# Substitutions at a nanobody interface with an AsnC-type protein

The target is an HTH asnC-type domain-containing protein. The site considered here lies toward its C-terminus, where a helical surface adjoins a β-strand.

Target sequence: MHSELDAYDRRILALLQEDASLSSAQIAEQVGLSQSPCWRRIQRLKEEGVIRGQVTLLDRKKIGLNTQIFAEVKLNAHGRSNFTEFTEAIRGFPEVLECYVLMGAVDFLLRIVTPDIEAYERFFFEKLSMVPGIQEVNSIVALSEIKSTTSLPVLR

Starting nanobody sequence: QVQLVESGGGLVQAGGSLRLSCAASGRTISDSSNGWFRQAPGKERDIVAAIYLLSNKIYYADSVKGRFTISRDNAKNTVYLQMNSLKPEDTAVYYCNAGDIDLGYGRLRSSWGQGTQVTVSS

The predicted pose of the binder on its target:
């Protein structure tokens, strides 16, 4: 993991993060490699797990997911002793896109998407609030996305 | 301090009726989503009926639709579950829940009562 990435690897990754449909020939031309060495570098990056995969990105609002919530979760003493109950339940909720363990006064941060605020009410009441060990949930409704990117800063 | 106290459970013959009450203190029930849940021995807790605050809709589980009625009395700060045509499979501990929603403050909380036992004999 600690950087076996050279400058060619980093430029290849930068191009793929912007457009994964580029062929190895197109990438090779842009980074100054011949096609075969470029292709081998890409295969190595996939094998090593630096490239985790590729997916189509969707606009959540165009598919009807208009509400985004950042929920801060505080567990009671029982929940803190039994993190697995909480984390396994969270893994089962398709509404929850991200879940982070936090250092500090709250235990988890969740990113949740639902069609609307009424759907979030049902999710909260019927699913989230029933998870054992939750003491409190503080829900923060996101109004606008000013910046949201999957691109990691791979260039030096 | 918020407290929910369920009452009205007991032993009843199949086909009978009970009315469960959930008295709230320290919270106004009209500012919450209110629900009844039940848990039979060895089973997970299931939703039975709910009044949703934001949609102003009432939900019933298929297994109780037409037999149970959820209601509330805001003057008494109490949520009710009228249970008619009771069956042995309705035997469970019944819990009241209030889902407090304060979007201006960014807070959603849930509170549970202690539960009341309902036993339906054949």
């Amino acid at each position: 993991m600690h950087s076996e990435l050279d400058a060619y690897d980093r430029r290849i990754l930068a191009l793929l993060q912007e457009d994964a449909s580029l062929s190895s020939a197109q990438i090779a031309e842009q980074v100054g490699l011949s096609q075969s060495p470029c292709w081998r570098r890409i295969q190595r990056l996939k094998e090593e797990g630096v490239i985790r995969g590729q997916v189509t990105l969707l606009d959540r609002k165009k598919i009807g997911l208009n509400t985004q919530i950042f929920a801060e979760v505080k567990l009671n003493a029982h929940g803190r002793s039994n993190f697995t109950e909480f984390t396994e339940a969270i893994r089962g909720f398709p509404e929850v896109l991200e879940c982070y363990v936090l250092m500090g006064a709250v235990d988890f941060l969740l990113r949740i998407v639902t069609p609307d605020i009424e759907a979030y009410e049902r999710f909260f009441f019927e699913k989230l609030s029933m998870v054992p060990g939750i003491q409190e949930v503080n829900s923060i409704v996101a109004l606008s996305e000013i910046k949201s990117t999957t691109s990691l800063p791979v260039l030096r | 301090q918020v407290q929910l106290v369920e009452s009205g459970g007991g032993l009843v013959q199949a086909g009978g009726s009970l009315r469960l009450s959930c008295a709230a203190s320290g919270r106004t029930i009209s500012d919450s989503s209110n629900g009844w849940f039940r848990q039979a021995p060895g089973k997970e807790r299931d939703i039975v009926a709910a009044i949703y605050l934001l949609s102003n809709k009432i939900y019933y589980a298929d297994s109780v639709k037409g037999r149970f009625t959820i209601s509330r009395d805001n003057a008494k700060n109490t949520v009710y579950l009228q249970m008619n045509s009771l069956k042995p499979e309705d035997t469970a501990v019944y819990y009241c829940n209030a889902g407090d929603i304060d979007l201006g403050y960014g807070r959603l909380r849930s509170s549970w009562g202690q539960g009341t036992q309902v036993t339906v004999s054949s």

Each chain is numbered sequentially, without an antibody numbering scheme. Every residue named from 117 upward is the target's, and all others are the binder's. All structures and outcomes are computed predictions, and none comes from an experiment. Each round starts from the running best, and its substitutions are carried forward only where stated.

## The CDR2 and CDR3 loops

Round 1 makes Y105W+G106N+L108N+S110A in CDR3. The starting design has no reliably modelled binding position, so the old residues have no assignable partners. If we introduce these substitutions, what we expect is looser binding. The variant cannot be placed reliably either, which leaves no contacts to explain the result.

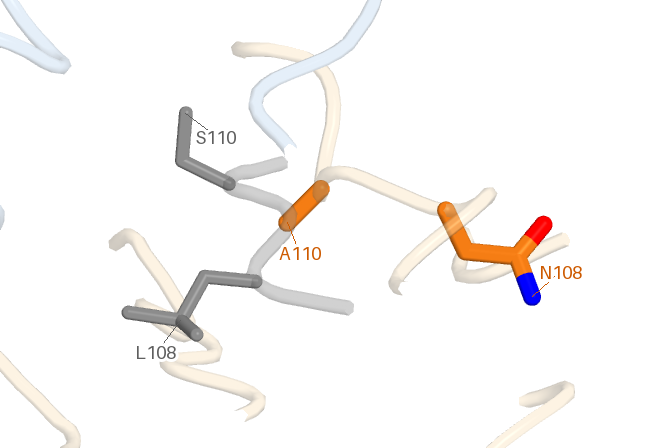
L108N+S110A, with the old binder laid onto the new pose, old side chains in gray and new in orange; target residues, blue in other close-ups, are too distant to draw. The close-ups each come from a single predicted structure, whose polar contacts are dashed; only those that persist from model to model count as bonds in the text.

Round 2 makes S55D+G99L, in CDR2 and CDR3, again with no earlier contacts to consult. The predicted binding outlook is strongly positive, and the variant becomes the running best. A defined complex now appears: binder D55 forms a salt bridge with target R122, rests against E118 and makes a backbone hydrogen bond to E121, while L99 lies against E121, F124 and F125. Charge pairing and the burial of aromatic surface plausibly both help, but their shares cannot be separated.

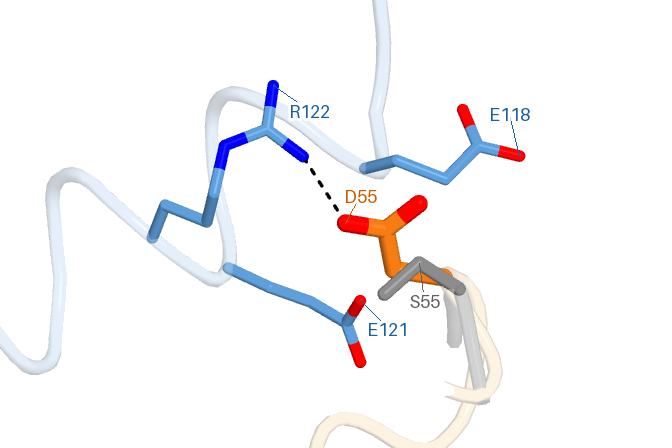
S55D with target E118, E121 and R122.

Round 3 makes N34H+L54I+L99V+L108F. Binder N34 grazes F125, L54 contacts I117, E118 and E121, and L99 covers E121, F124 and F125. L108 contacts I117 and Y120 and pairs its backbone with S139. Next to the running best, this variant is predicted to bind the target worse. V99 no longer reaches E121, and F108 trades I117 for F124 while its backbone partner shifts to V137. Framework contacts with S129 and M130 are also lost, suggesting a less favorable seating of the whole binder.

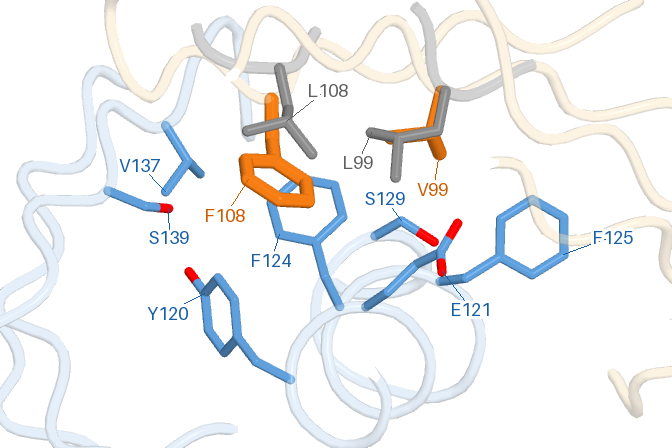
L108F+L99V, with the old binder laid onto the new pose, near target Y120, F124, F125, V137 and S139.

Round 4 makes G104E+Y105L at CDR3 positions that have no persistent contact with the target. If we introduce this pair, the prediction is tighter binding, and both substitutions join S55D+G99L in the running best. Neither new residue engages the target steadily, so direct contacts do not explain the gain.

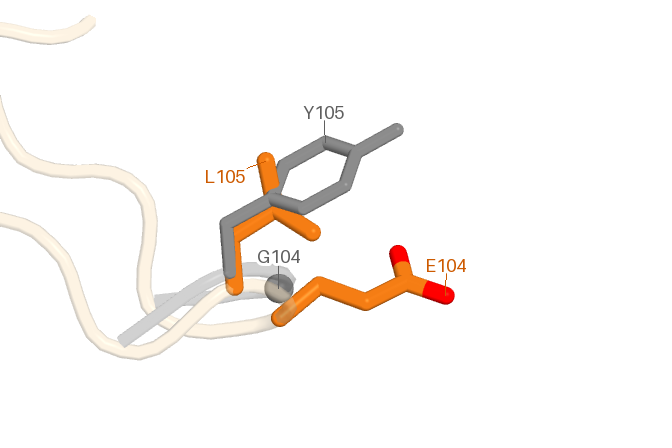
G104E+Y105L, with no target residue near enough to draw.

## The helical face and the adjoining strand

Round 5 makes Y59I+L99P. In the running best, Y59 of CDR2 leans on target E126, and L99 on F124 and F125. The computed binding outlook is strongly negative. Both replacements keep those partners, but L53 and L54 lose their backbone hydrogen bonds to E121. Proline restricts the backbone and may disturb neighboring loops, although Y59I could also contribute.

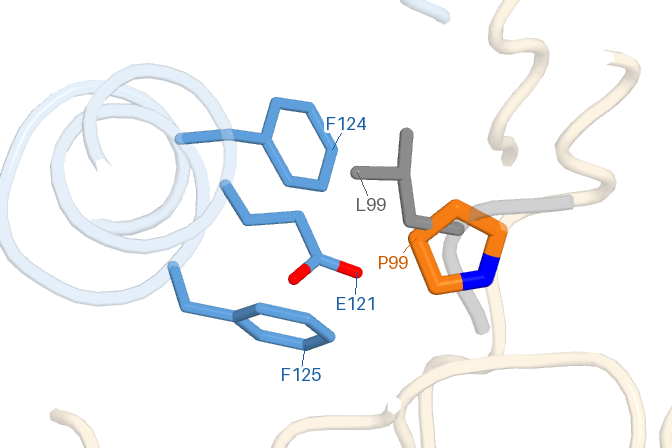
L99P with target E121, F124 and F125.

Round 6 makes Y59A+N97G+G106Y+R107H. Y59 contacts E126, N97 skims F124, F125 and S129, G106 pairs its backbone with V141, and R107 brushes S139 and I140. Next to the running best, the variant is expected to bind worse. Y106 retains the backbone bond and adds packing against V141 and L143, but A59 leaves E126, and binder I47, A50 and L108 lose contacts with the helical face. The added strand contact apparently fails to offset those losses.

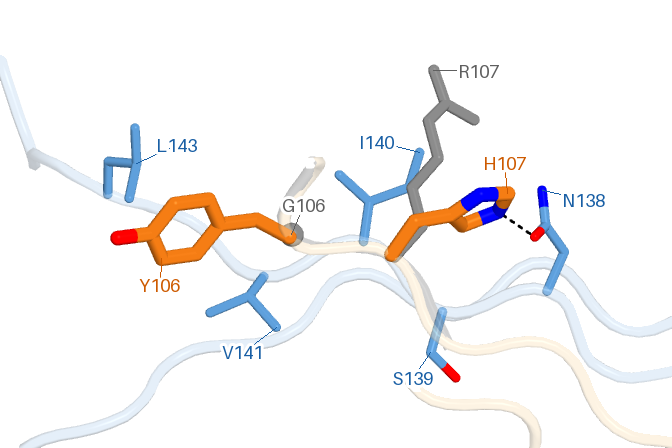
G106Y+R107H with target N138, S139, I140, V141 and L143.

Round 7 makes N34M+E104P+L108F+R109S. N34 grazes F125, E104 has no steady partner, and L108 sits against I117, Y120 and S139. R109 forms a salt bridge with target E136 and a hydrogen bond to N138. If we introduce this set, we expect much looser binding. F108 keeps I117, Y120 and the backbone bond to S139, but S109 only skims the strand, and S110 loses a hydrogen bond to V137. The loss of polar contacts along the strand is a likely contributor.

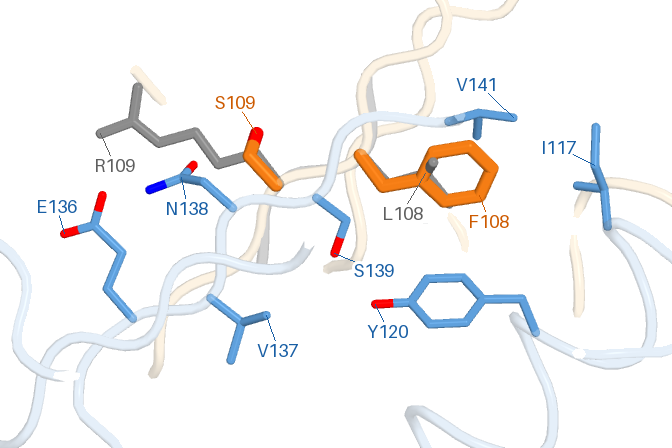
L108F+R109S with target I117, Y120, E136, N138 and S139.

Round 8 makes L108F+R109G, replacing the same leucine beside I117 and Y120 and the same arginine at E136 and N138. The modelled binding outlook is negative. F108 sits much as in round 7, and glycine has no side chain to reach E136. Both rounds are consistent with a useful salt bridge at 109, but both include L108F, so neither isolates it.

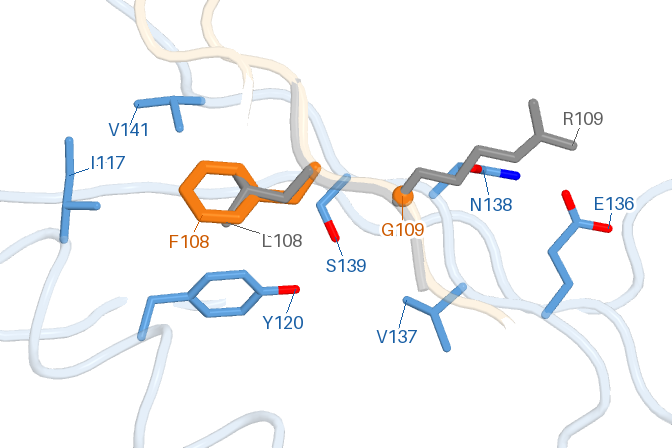
L108F+R109G with target I117, Y120, E136, N138 and S139.

## Polar contacts on helix and strand

Round 9 makes Y52G+D55N in CDR2. Y52 lies across E121, R122 and F125 and hydrogen-bonds to E126, while D55 pairs with R122. Next to the running best, this variant is predicted to bind far worse. G52 retains only a glancing contact with E121, and neutral N55 stays against E118 without the salt bridge. Removing the ring and the charge pair probably outweighs any relief of repulsion between D55 and the nearby E121.

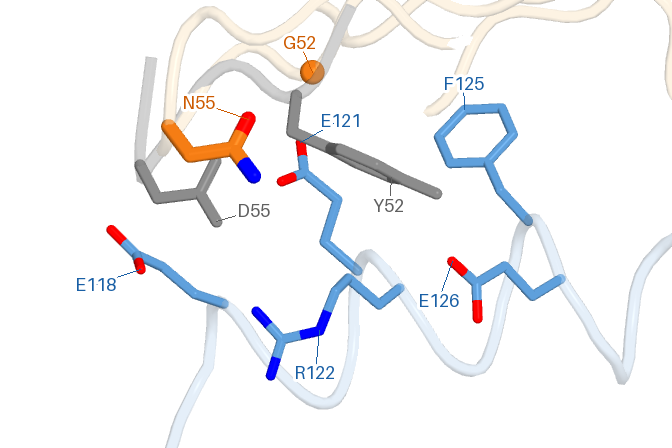
Y52G+D55N with target E118, E121, R122, F125 and E126.

Round 10 makes N34M+G35I+L54Y+S110Y. N34 and G35 of CDR1 lightly touch F125, and L54 contacts I117, E118 and E121. S110 sits against F124 and hydrogen-bonds to the backbone of V137. If we introduce these substitutions, the prediction is much looser binding. The binder can no longer be placed with confidence. Crowding by the larger side chains is possible, but there are no dependable contacts to confirm it.

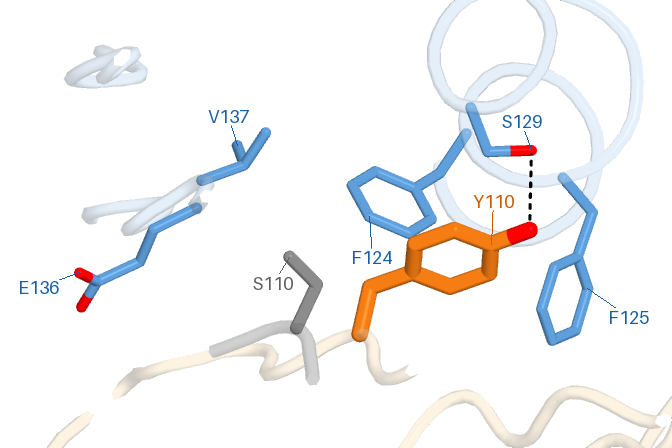
S110Y with target F124, F125, S129, E136 and V137.

Round 11 makes G106S+R107H+R109H+S110M along the target strand. G106 pairs with V141, R107 brushes S139 and I140, R109 engages E136 and N138, and S110 bonds to V137. The predicted binding outlook is strongly negative. Backbone pairing survives at 106 and 110, but H109 offers E136 a hydrogen bond in place of the salt bridge, and M110 lacks the hydroxyl that bonded to V137. This suggests that side-chain chemistry matters even where the strands remain paired.

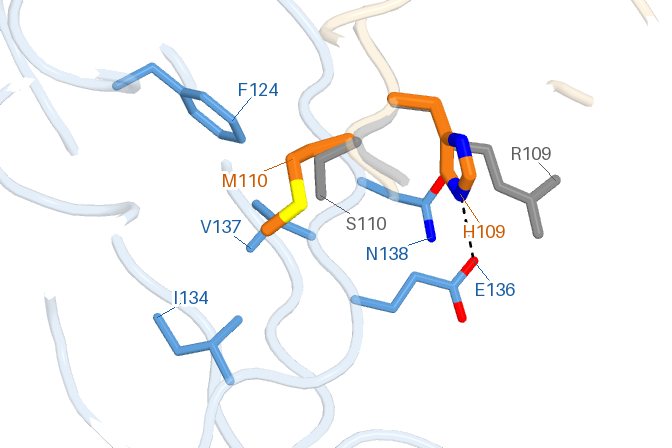
R109H+S110M with target F124, I134, E136, V137 and N138.

Round 12 makes Y52E+D55T+G106A+R109K. Y52 spans E121, R122, F125 and E126, G106 pairs with V141, and D55 and R109 form salt bridges with R122 and E136, respectively. Next to the running best, the variant is computed to bind far worse. E52 puts a negative charge near E121 and E126, T55 loses R122, and K109 only grazes E136 despite its positive charge. Repulsion combined with lost salt bridges is a reasonable explanation.

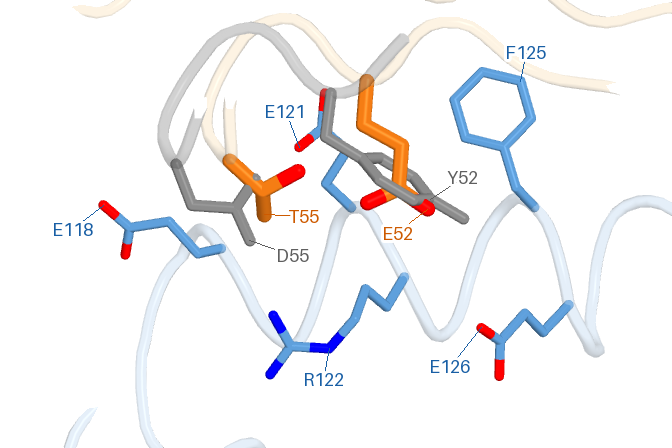
Y52E+D55T with target E118, E121, R122, F125 and E126.

## The surface around target I117 and Y120

Round 13 makes G35L+Y59F+N97F+L108W. G35 and N97 lie at the edge of contact with F125, Y59 meets E126, and L108 rests on I117, Y120 and S139. If we introduce this set, we expect much looser binding. L35, F97 and W108 all add packing, yet F59 leaves E126, and framework residues F37 and I47 lose F125. The added bulk may displace existing contacts, so a larger hydrophobic side chain need not give a better fit.

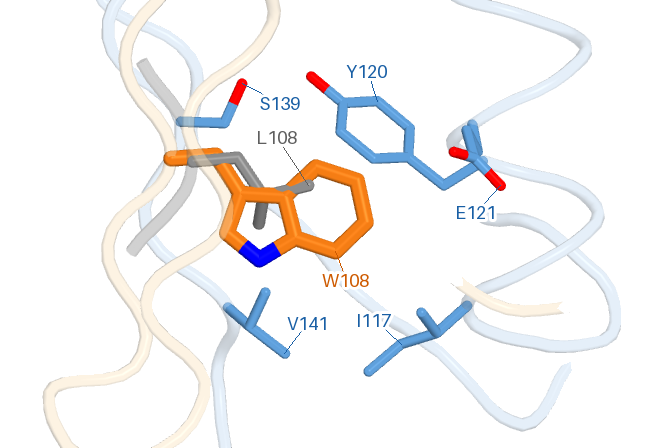
L108W with target I117, Y120, E121, S139 and V141.

Round 14 makes I101R+L108E in CDR3, where I101 contacts E121 and L108 covers I117 and Y120. The computed binding outlook is strongly negative. R101 scarcely reaches E121 and forms no salt bridge. E108 keeps its backbone bond to S139 but leaves the hydrophobic surface and sits near the like-charged E121, which loses its bonds to the L53 and L54 backbones. An acid seems poorly suited to position 108, though its effect is not isolated.

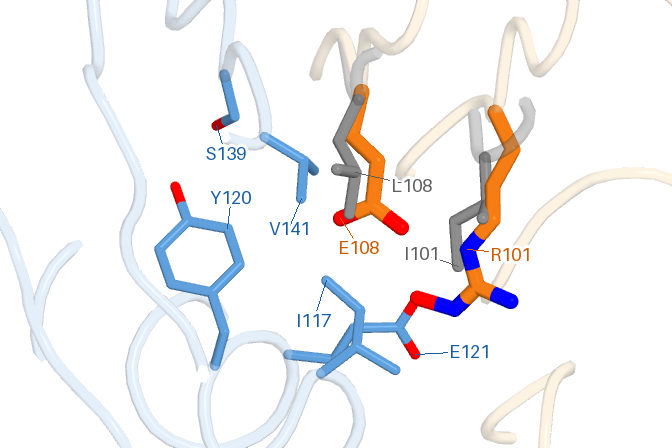
I101R+L108E with target I117, Y120, E121, S139 and V141.

Round 15 makes L53E+N97E+G106A+L108R. The backbones of L53 and G106 bond to E121 and V141, respectively, N97 skims F124, F125 and S129, and L108 covers I117 and Y120. Next to the running best, this variant is predicted to bind far worse. No dependable complex emerges, so a penalty for placing charges against hydrophobic surface remains conjecture.

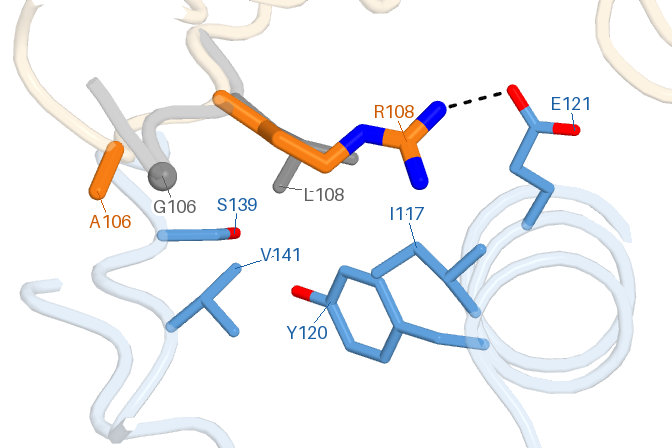
G106A+L108R with target I117, Y120, E121, S139 and V141.

## CDR2 and the patch around target F125

Round 16 makes Y52Q+L54V. Y52 covers E121, R122 and F125 and bonds to E126, while L54 contacts I117, E118 and E121. If we introduce this pair, the prediction is much looser binding. The binder's position is again uncertain. Together with rounds 9 and 12, the result suggests that the tyrosine ring matters, although Y52 is never changed alone.

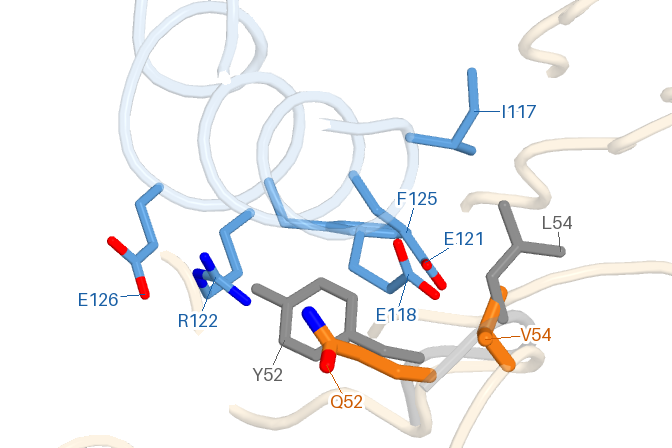
Y52Q+L54V with target I117, E118, E121, R122, F125 and E126.

Round 17 makes D55Y+L99F. D55 contacts E118 and pairs with R122, and L99 lies on F124 and F125. The modelled binding outlook is negative. Y55 rests against R122 without a complementary charge, and F99 extends to Y120, while I47 loses E126 and I101 loses E121. The extra aromatic contact apparently does not repay the loss of the salt bridge and the neighboring packing.

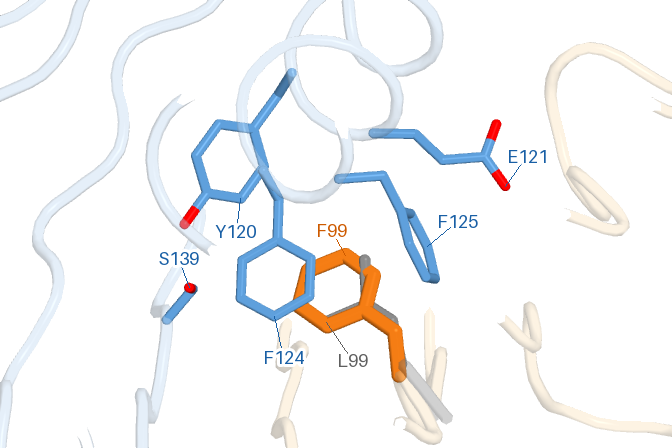
L99F with target Y120, E121, F124, F125 and S139.

Round 18 makes S32M+N34M+A50I+R107Q across all three CDRs. S32 has no steady partner, N34 grazes F125, A50 rests on that same ring, and R107 brushes S139 and I140. Next to the running best, the variant is predicted to bind better, and all four substitutions are kept. I50 stays against F125, while the other new residues touch the target lightly or not at all. Elsewhere, N97 gains packing on F125 and a hydrogen bond to S129, and framework R45 bonds to the S129 backbone, although I47 leaves F125 and R109 loses its bond to N138. A closer fit around F125 and S129 may explain the gain, but no single substitution can be credited.

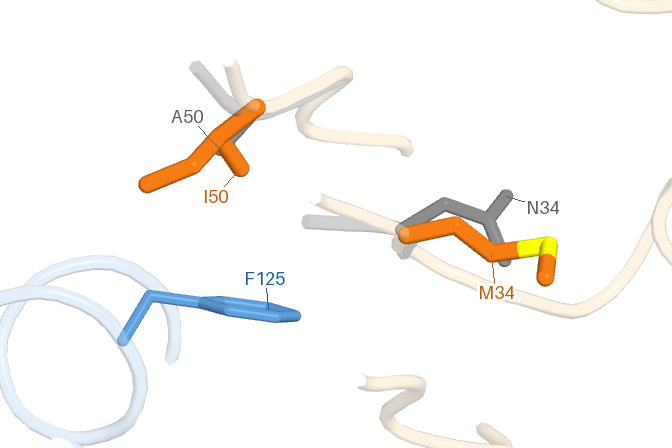
A50I+N34M with target F125.

## The assembled interface

The best design overall carries S32M+N34M+A50I+S55D+G99L+G104E+Y105L+R107Q, accumulated in rounds 2, 4 and 18. It is predicted to bind far better than the starting nanobody, and its interface is modelled with confidence.

Final sequence: QVQLVESGGGLVQAGGSLRLSCAASGRTISDMSMGWFRQAPGKERDIVAIIYLLDNKIYYADSVKGRFTISRDNAKNTVYLQMNSLKPEDTAVYYCNALDIDLELGQLRSSWGQGTQVTVSS

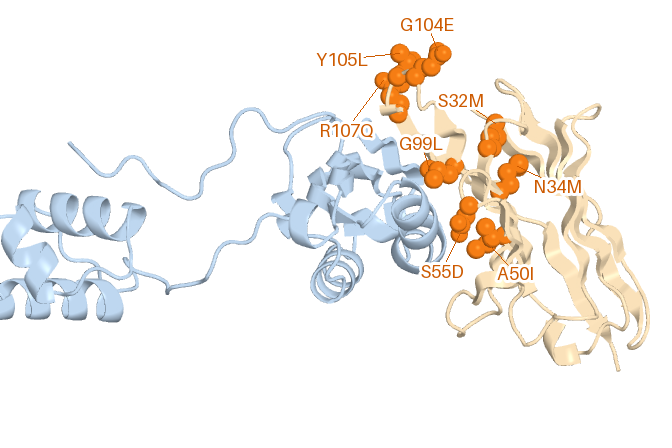
The whole final complex, with the target in pale blue, the binder in pale orange and side chains that differ from the start as orange spheres.

On the target's helical face, the predictions favor a tyrosine at binder position 52, which combines ring packing with a hydrogen bond to E126, and an aspartate at 55 opposite R122. The backbone of residues 53 to 55 and binder S33 supply hydrogen bonds to E121. Around target F124 and F125, the favored design places medium-sized aliphatic side chains, L99 and I50, supported by F37 and N97.

Along the target strand, the predictions favor backbone pairing of G106, L108 and S110 with V141, S139 and V137, respectively. The preferred side chains are leucine at 108 for I117 and Y120, and a small hydroxyl-bearing serine at 110. Arginine at 109 is also worth retaining, since every variant replacing it fares worse, although it is not among the final model's main contacts.

The predictions disfavor variants that remove the ring at 52 or the charge at 55, put acids at 52 or 108 beside E121, or add bulk at 35, 108 or 110. Because every round changes several residues, these preferences are inferences from combinations. Taken together, they favor moderate hydrophobic packing that leaves the charge pairing and backbone hydrogen bonds in place.